Mutating a nanobody against an 8-oxo-dGTP diphosphatase

The target is 8-oxo-dGTP diphosphatase from Cytophagales: MLEVTCAVIIQNGQLLAAQRKENDRHPLKWELPGGKVEAGESYAECVQRELKEELDIQVVVVSQLNHSIHSYPDLTLKLIPLQCEIVGGTPKALIHKTICWIKMKEIWSLDWAEADIPILKSYVELQA

The starting nanobody, our first template, is numbered sequentially like the target: QVQLQESGGGLVQPGGSLRLSCAASGDISSFGRTGWYRQSPGKQRELVATISRNGGTRHVYSVKGRFTISRENAKNAWYLQMNSLKPEDTGVYYCHAKIGRYDDSWGQGTQVTVSS

Structure prediction before any mutation:
């Protein structure tokens, strides 16, 4: 089972979302940015490293949210969401097709990767 | 899917040099970290060096100062210049690319043998 962190970042009521490129697995789907946990790395260290590499931002982790487990035909994914705050830089789409800030009430207009959907549903429920 | 092919391996004497190349079948400008790993006989595959999309490099301590990773997005390739080779550098060298959040691509490997 593959452990992957992802980041929930809210600014001015808007969620940071990133769109996969055409040559990625599940092309053009939207995702919460993040990446695979490396050996010896905490979840916080992983998400901080991945966001610097992918978006050129520095973040702090505020809390860990409930993970999801999603089975694709060729792998099983444990997606671990971390609520983060940007403390340096402005996000840039370094590996994604595009990124956007989207209002929380409009997030379902995006075509999310299947693994991310339960994370987003749980997050919306927590904000009730 | 993206295919990666290594070249430049071979037999070399201690103190010698080799340059490994990794050629990708597609545009690499949007790849995340790209890099080189190696596997010595009887050991686990280990990181050798990485280069981020924005040019930041990381080399493991055992090769720092001797190996240099570089990346040419326009040629869809990255390289490992290996100088001052030692017998302990012997192994199969694999190129690697981070494609997405959990997607990786690997080459088939090229043998490097450092022997007198």
């Amino acid at each position: 089972m593959l452990e992957v962190t992802c980041a929930v970042i809210i600014q001015n009521g808007q969620l940071l979302a990133a769109q996969r490129k055409e040559n990625d697995r599940h092309p053009l789907k939207w995702e919460l940015p993040g990446g695979k946990v490396e050996a010896g790395e905490s979840y916080a260290e992983c998400v901080q490293r991945e966001l610097k590499e992918e978006l050129d931002i520095q973040v702090v982790v505020v809390s860990q949210l409930n993970h999801s487990i999603h089975s694709y035909p060729d792998l099983t994914l444990k997606l671990i969401p971390l609520q983060c705050e940007i403390v340096g830089g402005t996000p840039k789409a370094l590996i994604h097709k595009t990124i956007c800030w989207i209002k929380m009430k409009e997030i379902w207009s995006l075509d999310w990767a299947e693994a991310d959907i339960p994370i987003l549903k749980s997050y919306v429920e927590l904000q009730a | 899917q993206v295919q990666l092919q290594e070249s430049g391996g071979g037999l070399v004497q201690p103190g010698g040099s080799l340059r490994l190349s990794c050629a990708a079948s597609g545009d690499i400008s949007s790849f995340g970290r790209t890099g080189w790993y190696r596997q010595s006989p009887g050991k686990q595959r280990e990181l050798v060096a990485t280069i981020s999309r924005n040019g930041g490099t990381r080399h493991v301590y055992s090769v720092k100062g001797r190996f240099t990773i570089s990346r040419e997005n326009a040629k869809n390739a990255w390289y490992l210049q290996m100088n001052s080779l030692k017998p302990e550098d012997t192994g199969v060298y694999y190129c690697h690319a981070k494609i997405g959040r959990y997607d990786d691509s690997w080459g088939q490997g090229t043998q490097v043998t450092v022997s007198s």

Every structure and binding effect described here is a computer prediction, not a measurement.

The first candidate carries I99->P and D104->E, a pair predicted to be detrimental to binding. In the template's CDR3, I99 rests against target D24 and D104 forms a salt bridge with target K36. The candidate cannot be placed reliably on the target. Glutamate keeps the charge, so proline's restriction of the backbone is the likelier cause.

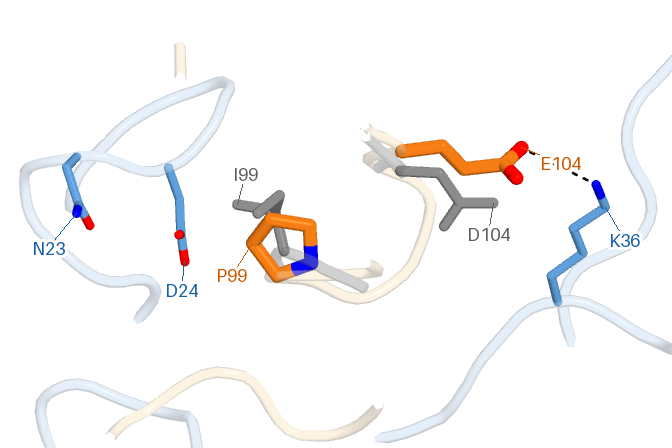
I99->P and D104->E near target N23, D24 and K36, with old side chains gray, new ones orange and target residues blue. Dashes in these pictures mark polar contacts in a single prediction; a bond that most other predictions lack is treated as absent in the text.

With S30->E, R53->G and R101->H, predicted binding decreases. In the template, S30 in CDR1 touches target K21, and R53 in CDR2 lies against target L94, hydrogen-bonding to its backbone. R101 in CDR3 packs against target V4, G34 and L79 and forms salt bridges with E31 and D116. Histidine is shorter and mostly uncharged, which may help explain why no dependable pose emerges.

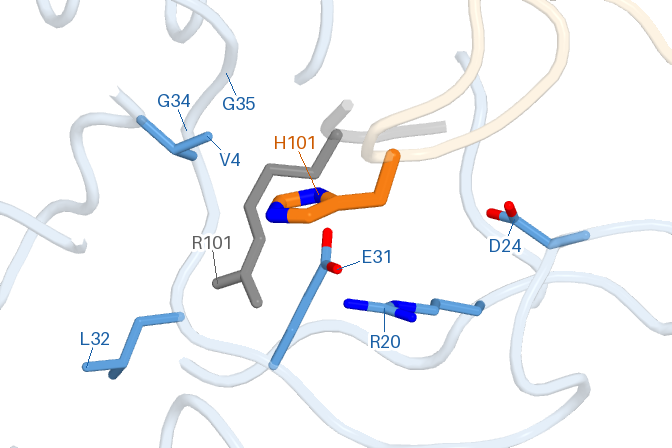
R101->H beside target V4, E31, L32 and G34.

Combining G32->N, Y102->K and D104->E is a large predicted loss for binding. Binder G32 only grazes target I95, whereas Y102 hydrogen-bonds to target H26 and packs against K36, L75 and L77. The new pose is uncertain, but lysine would plausibly sit poorly among leucines and another positive charge.

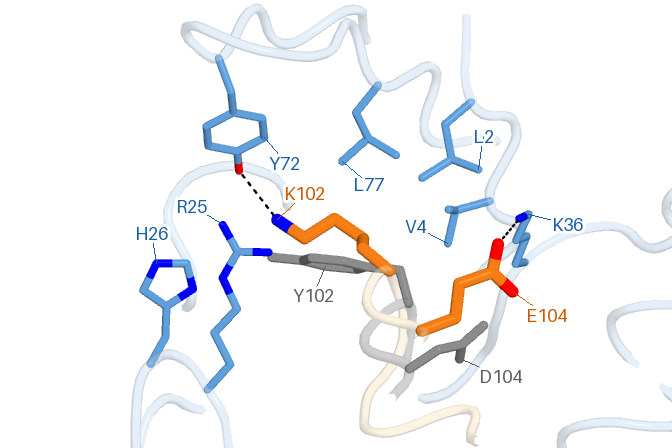
Y102->K and D104->E near target H26, K36 and L77.

When you put D27->E, R33->Y and R101->E into the template, predicted affinity falls sharply. Binder D27 has no lasting contact to lose, but R33 gives up its pairing with target E38 and E53. Reversing the charge at 101 probably sets up repulsion with target E31 and D116, though there is no trustworthy pose to confirm it.

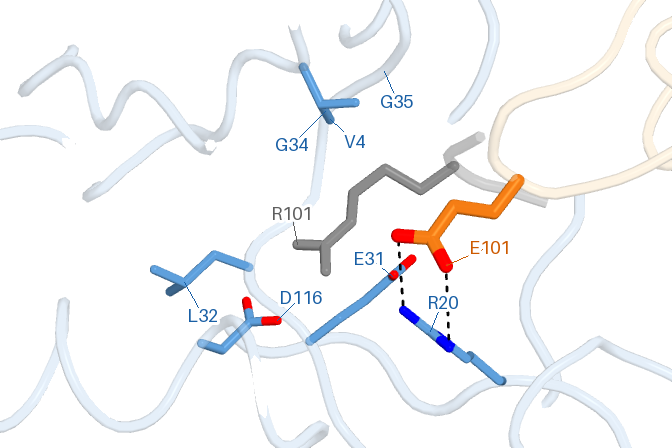
R101->E beside target R20, E31 and D116.

The candidate with D27->N, R33->G and Y102->Q is predicted to bind about as well as the template, which stays in place. Binder position 27 remains free, G33 loses the arginine's salt bridges, and Q102 trades the tyrosine's contacts for a hydrogen bond to target R20. Meanwhile, binder R58 picks up target E38 and binder K98 picks up E53. Neighboring positive charges seem able to cover for R33.

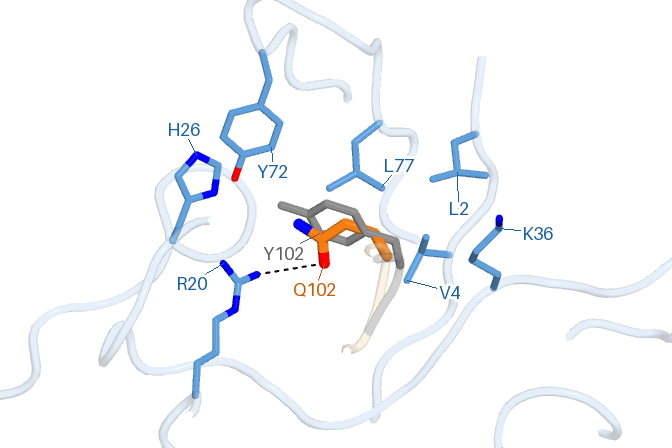
Y102->Q near target R20, H26 and K36.

For binding to the target, G32->K alone is predicted to be beneficial. Where glycine offered almost nothing, this CDR1 lysine forms salt bridges with target E50 and E54, hydrogen-bonds to the G34 backbone and packs against E54 and I95. Binder K98 gives up target E54 and gains E38. A long, positive side chain appears well matched to this acidic helix, and the candidate becomes the template.

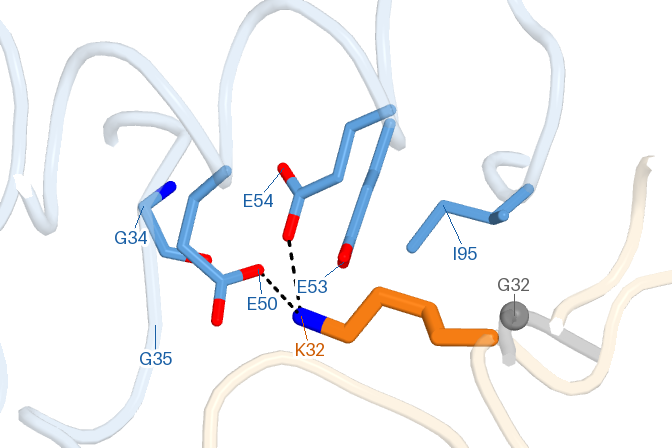
G32->K beside target G34, E50, E54 and I95.

With D27->S and Y102->F, predicted binding decreases steeply. Template D27 only brushes target N23, while phenylalanine lacks the hydroxyl that lets Y102 hydrogen-bond to target H26. The candidate has no reliable pose, and these modest contacts do not readily explain so large a drop.

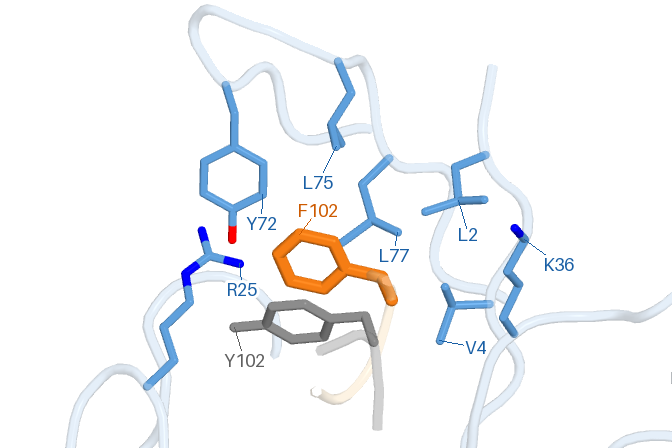
Y102->F among target K36, Y72, L75 and L77.

Together, S30->G, K32->L and R101->G are a heavy predicted loss. Binder S30 had touched target K21 and I95, but the larger change is the removal of the charges facing target E50 and E54 and target E31 and D116. That could well explain the lack of a settled pose, although the individual effects cannot be separated.

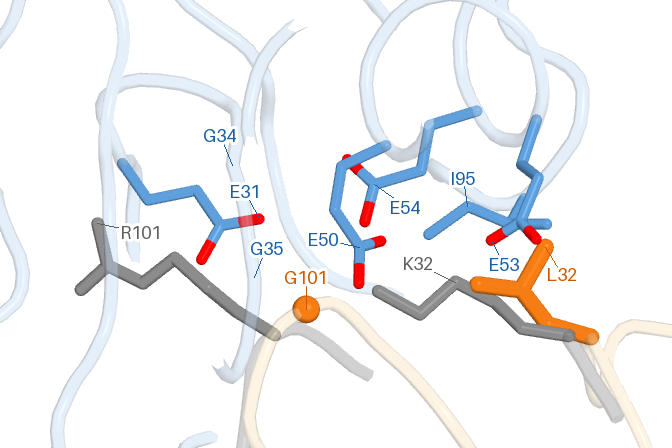
R101->G and K32->L near target E31, G34, E50 and E54.

When you introduce R53->K, Y102->W and D103->T, modelled affinity falls. Binder K53 stays against target L94 and adds a hydrogen bond to its backbone. W102 loses target H26 but spreads over L2, V4, R25, Y72, L75 and L77. T103 hydrogen-bonds to target D24, replacing the aspartate's salt bridge with R20 and its hold on R25. Broader packing may not repay the lost polar contacts.

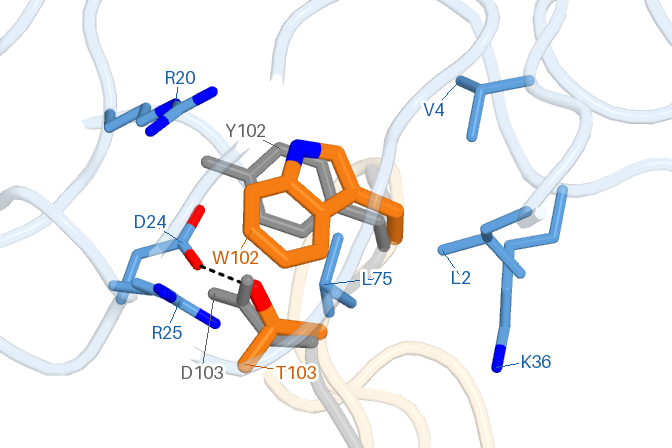
Y102->W and D103->T near target L2, V4, R20, D24 and R25.

The candidate with R101->F and Y102->L is expected to bind much worse. Both new side chains could make nonpolar contacts, but phenylalanine cannot replace arginine's salt bridges with target E31 and D116, and leucine cannot hydrogen-bond to H26. No convincing pose is found, as with the earlier candidates lacking R101.

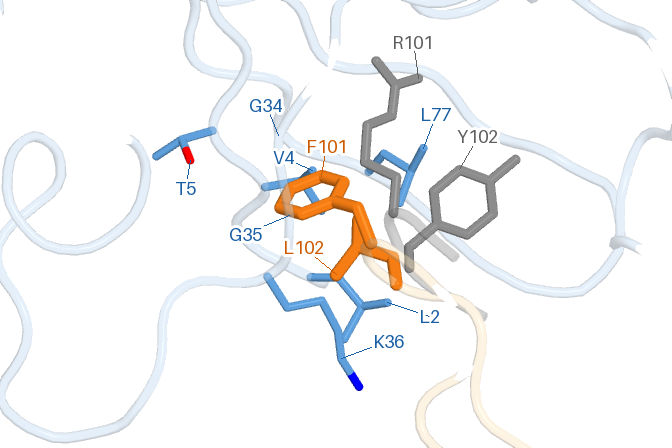
R101->F and Y102->L, laid onto the template's pose, near target V4, G34, K36 and L77.

On its own, R53->M is predicted to be strongly detrimental. The template's R53 packs against target L94, which methionine might seem able to do too, yet the pose becomes uncertain. The contacts do not explain this result.

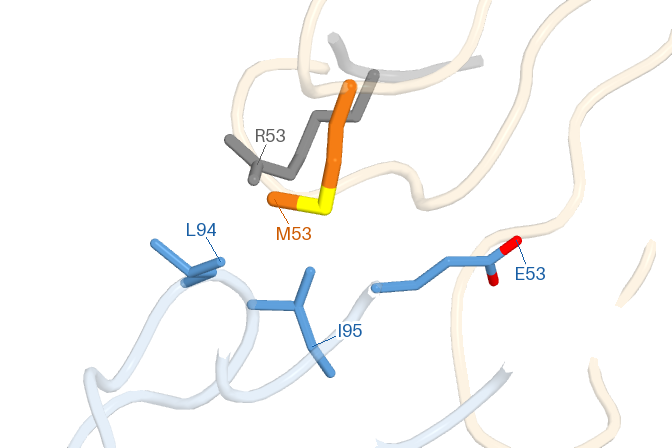
R53->M near target E53, L94 and I95.

With G56->D, Y102->I and D104->E, predicted binding increases. Binder position 56 has no persistent contact before or after. I102 exchanges the tyrosine's contacts for packing against target L2, V4 and R25, and E104 keeps the salt bridge to target K36. The gain comes even though binder D103 loses target R20. Isoleucine may suit this partly nonpolar patch, but no single mutation can take the credit. All three enter the template.

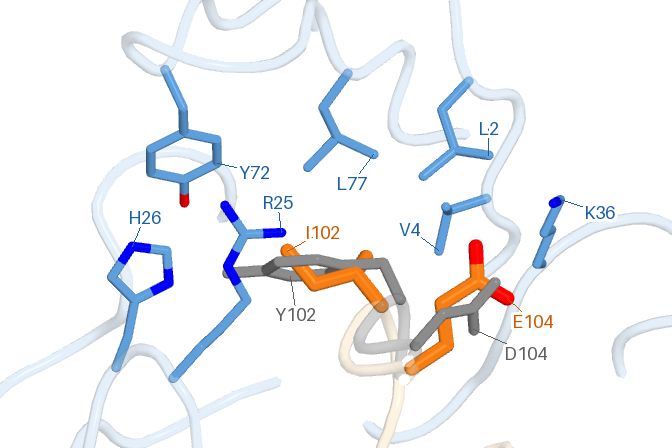
Y102->I and D104->E near target L2, V4, R25 and K36.

Pairing S52->L with K98->R is a predicted loss for binding. Binder L52 just reaches target E53, which serine did not. K98 had formed salt bridges with target E38, E50 and E53, whereas R98 lies against the similarly charged target K36. Keeping the charge is apparently not enough when the side chain points elsewhere.

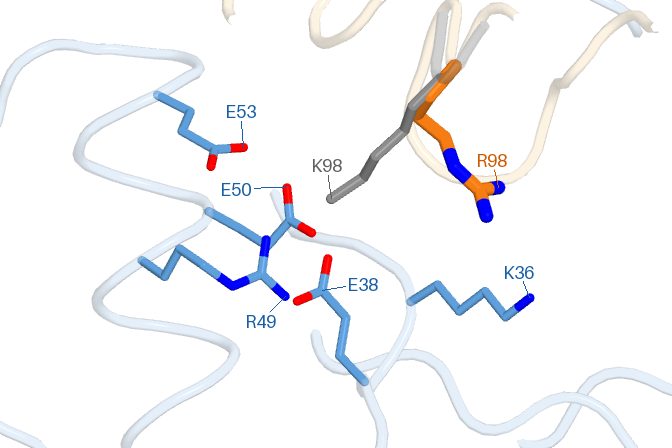
K98->R among target K36, E38, E50 and E53.

When you put S52->L and R53->A into the template, predicted affinity rises greatly. Binder L52 now packs against target E53, and A53 keeps only light contact with target E53, L94 and I95. New hydrogen bonds link binder D27 to target N23, binder S29 to target K21, and binder N54 to target D56. With leucine beside it, the small alanine may let CDR1 and CDR2 settle differently. Both mutations are carried forward.

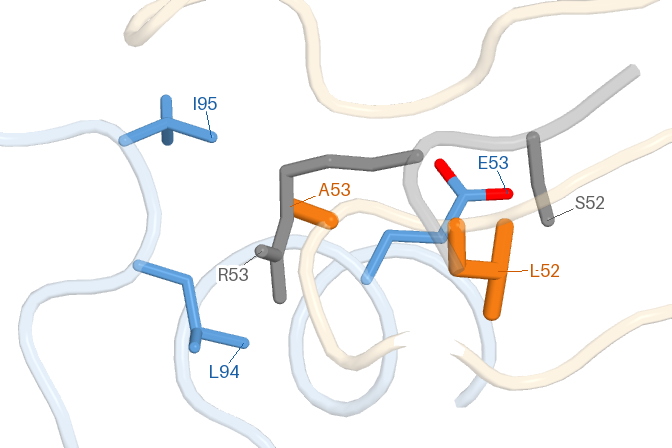
R53->A and S52->L near target E53, L94 and I95.

The candidate with S30->E alone is predicted to bind far worse. Binder S30 lightly touches target K21, N23 and I95. Glutamate hydrogen-bonds to N23 but brings its charge close to target E22, and the hydrogen bonds from binder D27, S29 and N54 disappear. Repulsion and added bulk probably unsettle the loops.

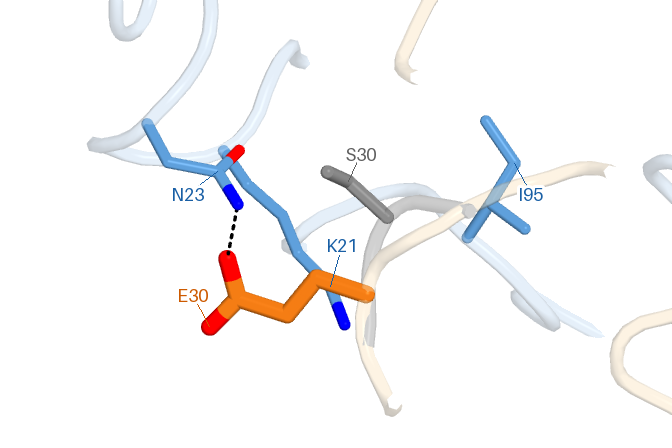
S30->E near target K21, N23 and I95.

The best design carries G32->K, S52->L, R53->A, G56->D, Y102->I and D104->E. It has a confidently modelled interface and is predicted to bind far better than the starting nanobody: QVQLQESGGGLVQPGGSLRLSCAASGDISSFKRTGWYRQSPGKQRELVATILANGDTRHVYSVKGRFTISRENAKNAWYLQMNSLKPEDTGVYYCHAKIGRIDESWGQGTQVTVSS

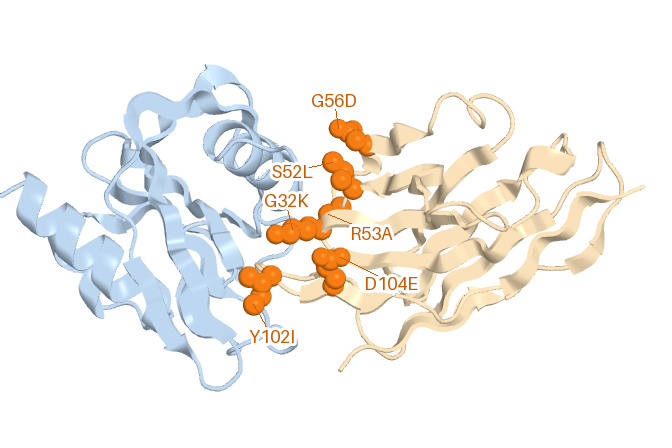
The final complex, with the target pale blue, the binder pale orange and the side chains that differ from the start as orange spheres.

The predictions favor a binder that brings positive charge to this target's acidic residues. That means K32 facing target E50 and E54, K98 facing E38, E50 and E53, and R101 facing E31 and D116. Every candidate lacking R101 fares worse, though each carries other mutations too. Binder R33 adds salt bridges but seems more dispensable.

Around that core, the models favor acidic side chains at binder positions 103, 104 and 56, meeting target R25, K36 and K52 respectively. They also favor leucine at 52 paired with alanine at 53, and polar D27, S29 and N54 for hydrogen bonding. Isoleucine works at 102 in combination, but nonpolar character alone is no guarantee there.

The clearest things to avoid are glutamate at binder position 30 and methionine at 53. On less direct evidence, the predictions also disfavor arginine at 98, proline at 99 and any loss of positive charge at 32 or 101.